# Mutations in a Nanobody Designed Against a Burkholderia Acetyltransferase

The target is an acetyltransferase family protein from Burkholderia: MLPHPCLAECDGRVAGYAYATPYRPRSAYRHTIEDSIYIDDAQRGRGIGSALLAALIARCEAGPWRQMIAVIADGGTGGSTSLHRAFGFEPAGTLKAVGFKHGRWIDTALLQRTLGDGARTQPASPAPAASR

The starting nanobody, numbered sequentially along its chain: QVQLQESGGGSVQAGGSLRLSCVASGSISNILSIDWYRQAPGKQRELVAGIFDNGIKIYGDFVKGRFTISRDNAKNTVYLQMDSLKPEDTAVYYCAAIPLESPTRVPNYWGHGTQVTVSS

Structure prediction before any mutation:
Amino acid sequence: MLPHPCLAECDGRVAGYAYATPYRPRSAYRHTIEDSIYIDDAQRGRGIGSALLAALIARCEAGPWRQMIAVIADGGTGGSTSLHRAFGFEPAGTLKAVGFKHGRWIDTALLQRTLGDGARTQPASPAPAASR
Amino acid sequence: QVQLQESGGGSVQAGGSLRLSCVASGSISNILSIDWYRQAPGKQRELVAGIFDNGIKIYGDFVKGRFTISRDNAKNTVYLQMDSLKPEDTAVYYCAAIPLESPTRVPNYWGHGTQVTVSS
Repeated sequence: MLPHPCLAECDGRVAGYAYATPYRPRSAYRHTIEDSIYIDDAQRGRGIGSALLAALIARCEAGPWRQMIAVIADGGTGGSTSLHRAFGFEPAGTLKAVGFKHGRWIDTALLQRTLGDGARTQPASPAPAASR
Repeated sequence: QVQLQESGGGSVQAGGSLRLSCVASGSISNILSIDWYRQAPGKQRELVAGIFDNGIKIYGDFVKGRFTISRDNAKNTVYLQMDSLKPEDTAVYYCAAIPLESPTRVPNYWGHGTQVTVSS
């Protein structure tokens, strides 16, 4: 159901990876997916993030999803926000001090873009769900 | 526009190797990446590998270490070397291209596909 994770290779070395997870496990949210992208610090500035995000979006556009969410930790870099904005993500909010890492509280930025038809049409095939 | 033609598919026993080729023609100066996808009956199409204009390579995690994507720019050809093949790799393999100007950054051009069959 979910797209498989993908790995980026540069100069014969793994330089990053990307994957997508459900936004939430309840059936009402089955059309919303969350991306995660990790780039080795030594490999930044080489277009690896763009390659990974392009590949992940392409796979998700072929799937049943209508929205993609990016959850970006403040301690990650401003580069992840800029990358997502270049791929059509728009800011959806900031959650203050929701993480704790390396002895400090960190904020989370939320960004969002549409996939496929977005909210313009109903989903094509509602799964026959058990009563929930 | 862009035309893509795959070749190199066929039948092999598990543990064997195949090399797929994708020849691109037409307006190819504006291609961001050329990718390989696969689709088995009853399954979703999935990314196998991609190679970008700057040489970055992307792989699906399920092919880790077994497949290698490469490019010969002089021949406008992208190769997928598939080693240590498993029956689970049986699928139609498609070449796909993402143009630089694509507003969605998803593949716009697709080949017709080539069958790969791996028997146990």

All structures and outcomes are computed, not measured, and reflect a model's assessment of each interface.

## 1. I98L/L100R/T104G

The CDR3 mutant I98L/L100R/T104G outperforms the starting design in silico and becomes the template. Positions 98 and 100 make no stable target contact before or after, and 104 only grazes target I57 and its surroundings, so the contacts leave the gain unexplained.

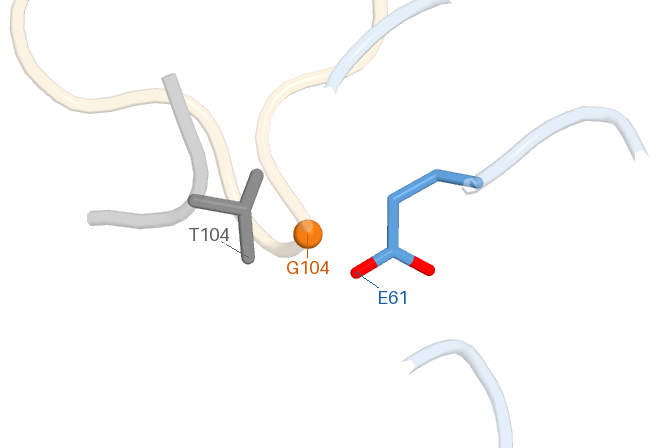
T104G near target E61, with the old side chain gray, the new one orange and target residues blue. These views use one predicted model apiece and draw its polar contacts as dashes; the discussion ignores those that don't recur across predictions.

## 2. F52L/G104H

F52L/G104H is predicted to be advantageous and is carried forward. In CDR2, phenylalanine rested on target A51 and A54, whereas leucine settles on G47 and A51, perhaps fitting the start of this helix better. Binder H104 only brushes the region around target F87, while framework Q44 gains a hydrogen bond to target R59. Neither mutation can be credited alone.

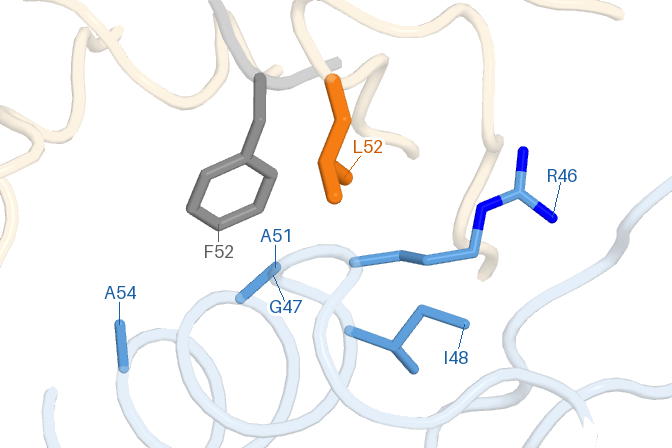
F52L beside target R46, G47, I48, A51 and A54.

## 3. N54G/K57R/Y59T

The CDR2 mutant N54G/K57R/Y59T underperforms in silico, and the template stands. Positions 57 and 59 keep their backbone hydrogen bonds to target strand residues E9 and L7. However, glycine loses the asparagine's bond to the target R46 backbone, and threonine loses the tyrosine's packing on E9. These side chains may reinforce the backbone pairing.

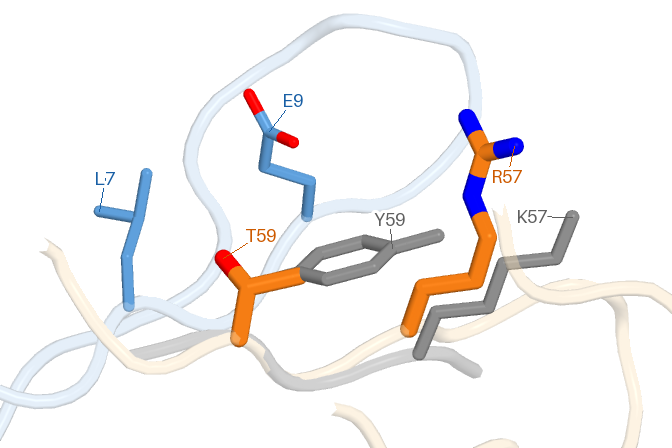
Y59T and K57R alongside target L7 and E9.

## 4. I56V/H104S/V106L

By the model, I56V/H104S/V106L is more likely to bind, and it becomes the template. In CDR2, valine keeps isoleucine's packing on target C10 and I48 but leaves R46. In CDR3, S104 remains peripheral, while L106 covers target A54 as well as I57. Binder L98 now reaches target A51, and R105 bonds to the target A86 backbone. Fuller nonpolar coverage of the helix plausibly contributes.

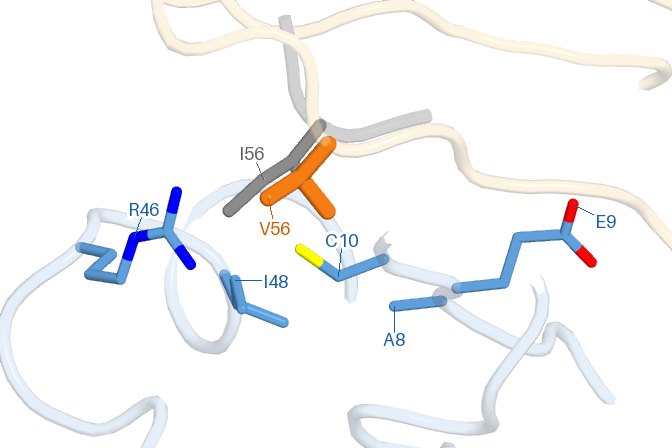
I56V among target A8, E9, C10, R46 and I48.

## 5. L52N/Y59N

The predicted effect of L52N/Y59N is strongly negative, and it is discarded. The model cannot place this mutant reliably, so its contacts are unknown. In the template, leucine covers target G47, I48 and A51, and tyrosine lies against E9. Small, polar asparagines probably replace that packing poorly.

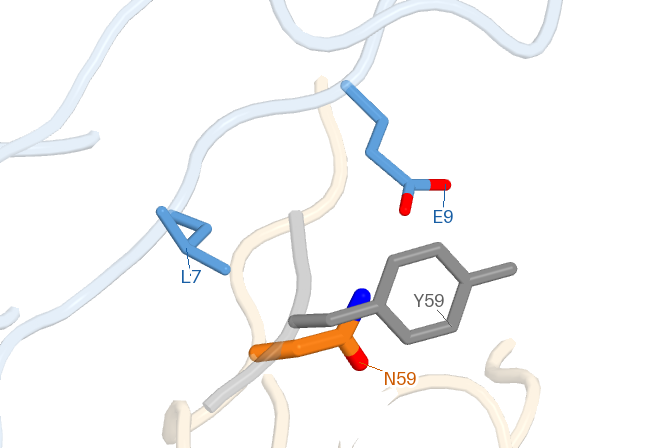
Y59N with target L7 and E9.

## 6. L32I/N54Y/K57R

L32I/N54Y/K57R is predicted to be severely damaging, leaving the template unchanged. CDR1 position 32 still only skims the target helix, Y54 bonds to target R46 through its own backbone, and R57 stays paired with E9. Farther away, binder R105 loses its hydrogen bond and packing with target A86. That may matter, but these modest changes hardly explain so large a drop.

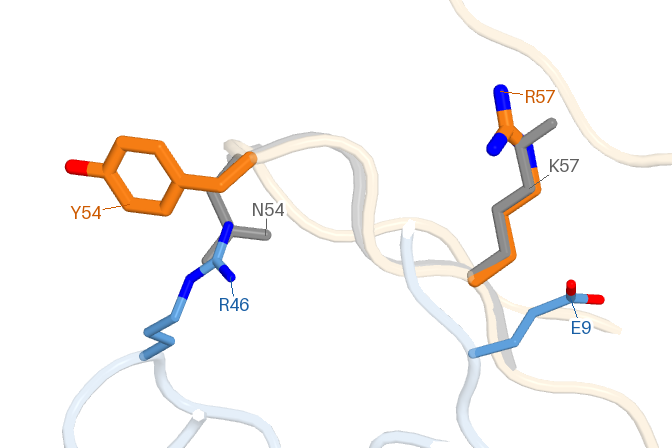
K57R and N54Y near target E9 and R46.

## 7. I58V/P103R

I58V/P103R is less likely to bind, by the model, and is set aside. CDR2 I58 packs between the target's strand (A8) and helix (A51, L52). Valine, one carbon smaller, loses A51 and may underfill the space. CDR3 position 103 has no lasting contact in either form, although nearby R105 loses its bond to target A86.

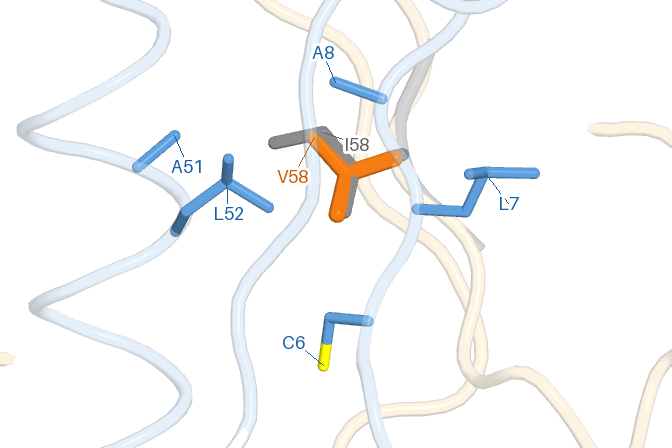
I58V among target C6, L7, A8, A51 and L52.

## 8. L52V/R105L/L106P

L52V/R105L/L106P falls far below the template in silico and is dropped. Valine gives up leucine's packing on target G47, I48 and A51 for glancing contact. Proline abandons target A54 and I57; binder L105 takes these over and keeps F87, but cannot form arginine's side-chain hydrogen bond. Binder N54 also loses its bond to target R46, suggesting that both loops are less well anchored.

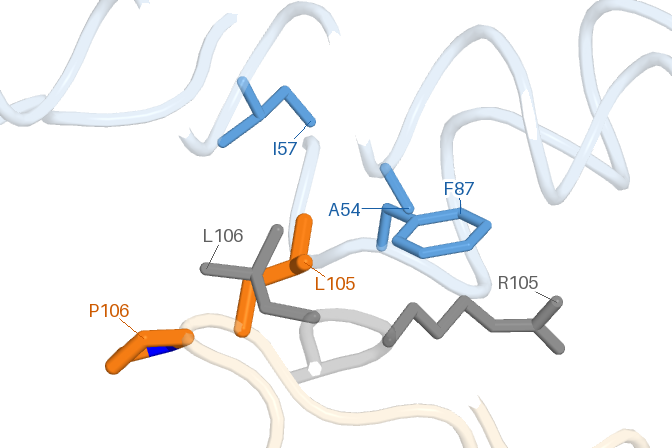
R105L and L106P near target A54, I57 and F87, with the old binder laid onto the new pose.

## 9. L32T/L52F/R105Y

For L32T/L52F/R105Y, the predicted effect is sharply negative, so the template remains. The pose shifts, and T32 loses leucine's light contact with the helix. Phenylalanine at 52 retains only target A51, while Y105 packs on target I57 and F87 without the bond to A86. The two rings may be too bulky for the template's pose.

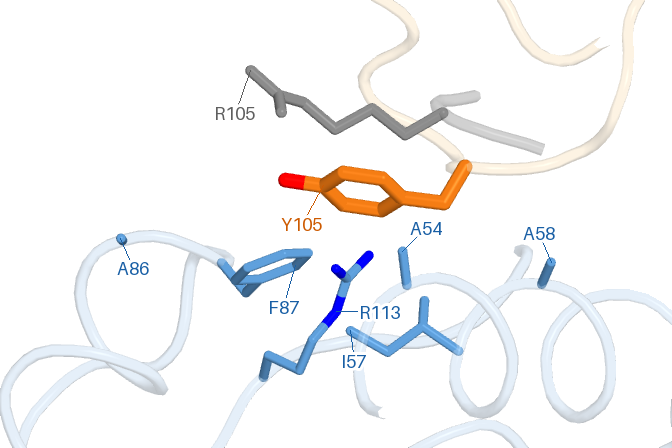
R105Y near target A54, I57, A58, A86, F87 and R113, with the old binder laid onto the new pose.

## 10. L32V/L98S

The model rates L32V/L98S much less likely to bind, and it is not kept. Neither new residue holds a target contact. Leucine 32 was marginal, but leucine 98 covered target A51 and A54, which small, polar serine no longer reaches. Binder L52 also slips off target G47 and I48, suggesting that these leucines support one nonpolar patch.

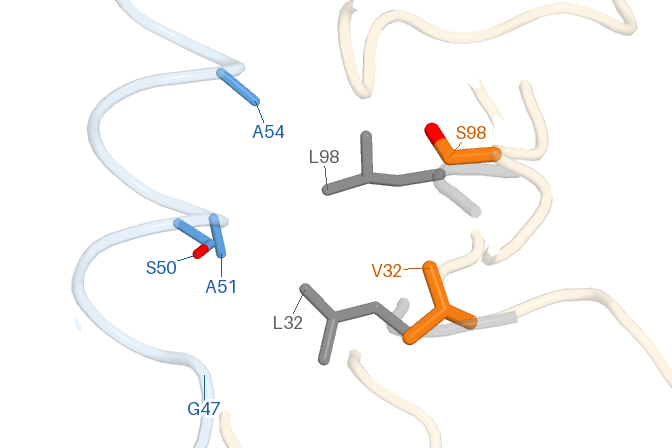
L98S and L32V facing target G47, S50, A51 and A54.

## 11. L52P/Y59I/R105L

L52P/Y59I/R105L underperforms heavily in silico and is rejected. No dependable binding mode emerges. The mutations replace side chains that met target G47/I48/A51, E9 and A86/F87, respectively, and proline may also distort CDR2. Their separate effects cannot be resolved.

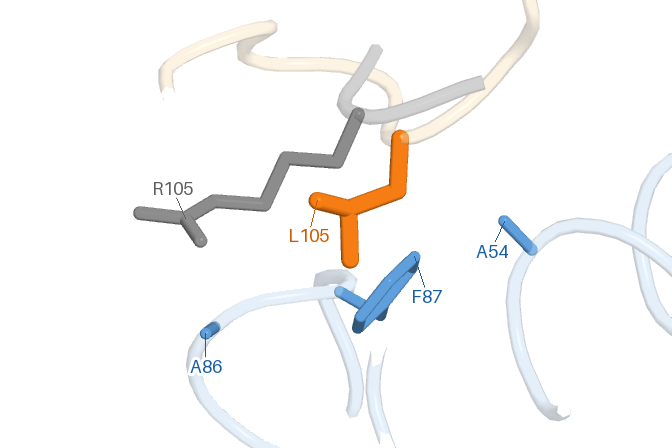
R105L near target A54, A86 and F87, with the mutant laid onto the template's pose.

## 12. N54V/Y59L

N54V/Y59L is predicted to be highly damaging and is not adopted. Valine packs on target R46 but lacks the amide that bonded to its backbone. Leucine preserves tyrosine's contacts with target L7 and E9, although framework L47 and F62 lose target A55 and H4. The missing hydrogen bond may contribute, but the contacts only partly explain the decline.

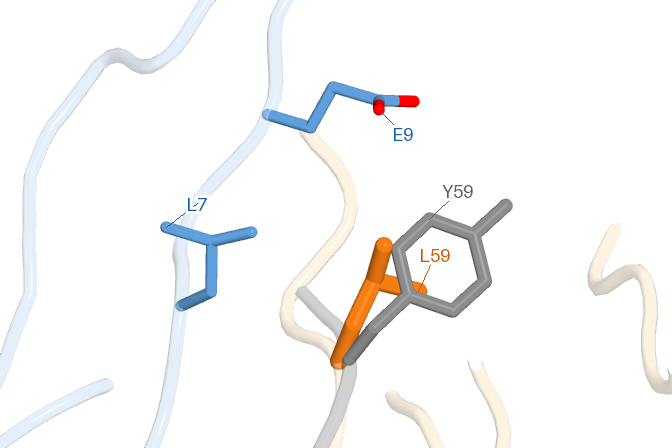
Y59L alongside target L7 and E9.

## 13. I58Q/L98T

By the model, I58Q/L98T is far less likely to bind, and the template is retained. Its placement is too uncertain to assign contacts. Both original residues pack on target A51, with I58 also meeting target A8 and L52, and L98 meeting A54. Burying polar groups against these hydrocarbon side chains is probably costly.

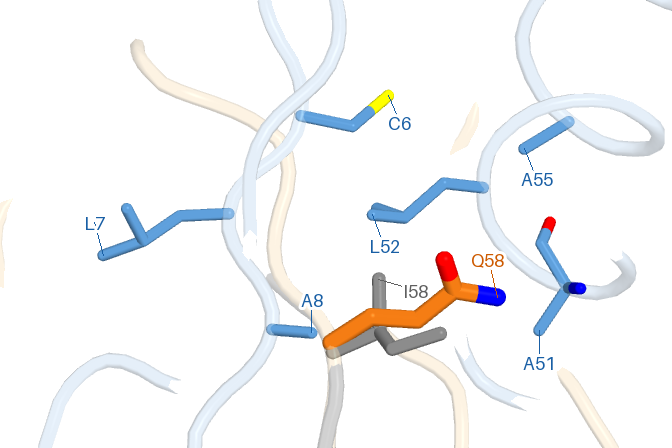
I58Q with target C6, L7, A8, A51, L52 and A55.

## 14. K57N/L98F

K57N/L98F has a large negative predicted effect and is discarded. Asparagine preserves the backbone bond to target E9, though it removes a positive charge. Phenylalanine keeps target A54 but trades A51 for F87, while binder L52 loses target I48 and R105 loses A86. The larger ring may displace its neighbors.

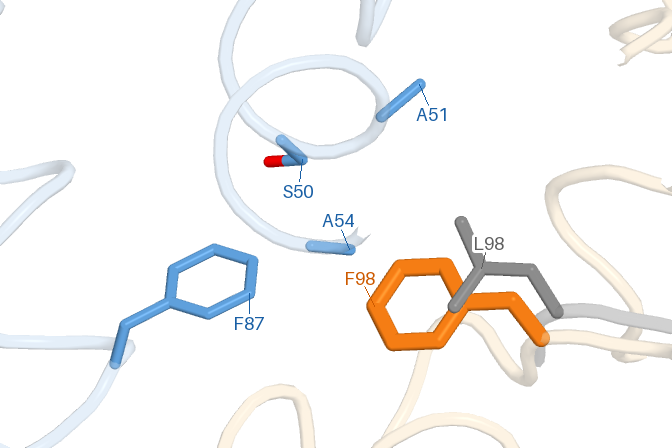
L98F near target S50, A51, A54 and F87.

## 15. L52F/I58R/L106P

L52F/I58R/L106P is predicted to be very damaging, so the template stays. The model finds no credible arrangement for the complex. All three original side chains pack on the same target helix. Arginine brings charge to the nonpolar site between strand and helix, a likely penalty, while phenylalanine and proline may disturb the packing nearby.

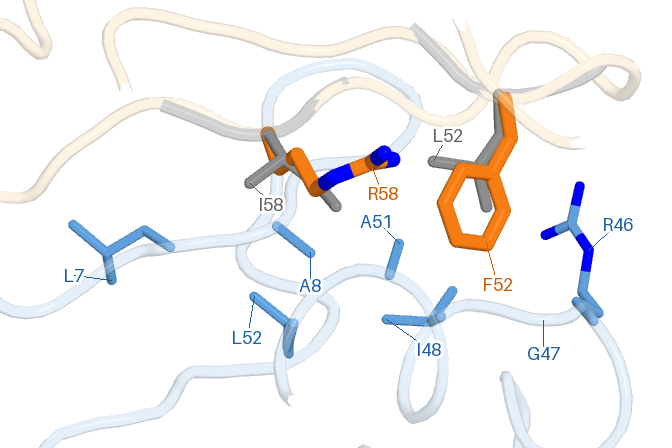
I58R and L52F near target L7, A8, R46, G47, I48, A51 and L52, with the mutant laid onto the template's pose.

## The resulting design and the target's preferences

The best design is mutant 4, which has a confidently modelled interface and far outperforms the starting nanobody in silico. It carries F52L/I56V/I98L/L100R/T104S/V106L: QVQLQESGGGSVQAGGSLRLSCVASGSISNILSIDWYRQAPGKQRELVAGILDNGVKIYGDFVKGRFTISRDNAKNTVYLQMDSLKPEDTAVYYCAALPRESPSRLPNYWGHGTQVTVSS

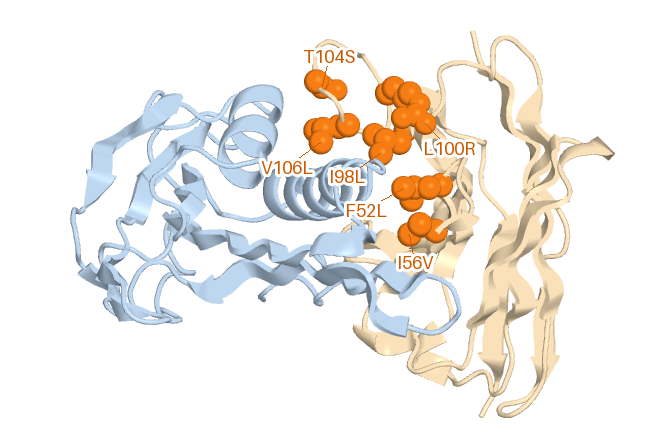
The final complex, with the target pale blue, the binder pale orange and side chains that differ from the start as orange spheres.

Because every mutant combines mutations, preferences at single positions remain inferences. The predictions favor aliphatic side chains on the target's alanine-rich helix: binder L52 on G47, I48 and A51; L98 on A51 and A54; and L106 on A54 and I57. Binder V56 and I58 bridge this helix and the adjacent strand.

Along that strand, binder K57 and Y59 pair through their backbones with target E9 and L7, and framework D61 extends the pairing to P5. Framework Q44, L47 and F62 add packing. At the edges, the predictions favor hydrogen-bond donors: binder N54 for the backbone of target R46, and R105 for that of A86.

The model disfavors mutants that put polar or charged residues at binder positions 52, 58 or 98, shrink these side chains, or introduce rings at 52 or 98. Prolines at 52 or 106 and replacements of N54, K57, Y59 or R105 are also best avoided, since each appears only in mutants that underperform in silico.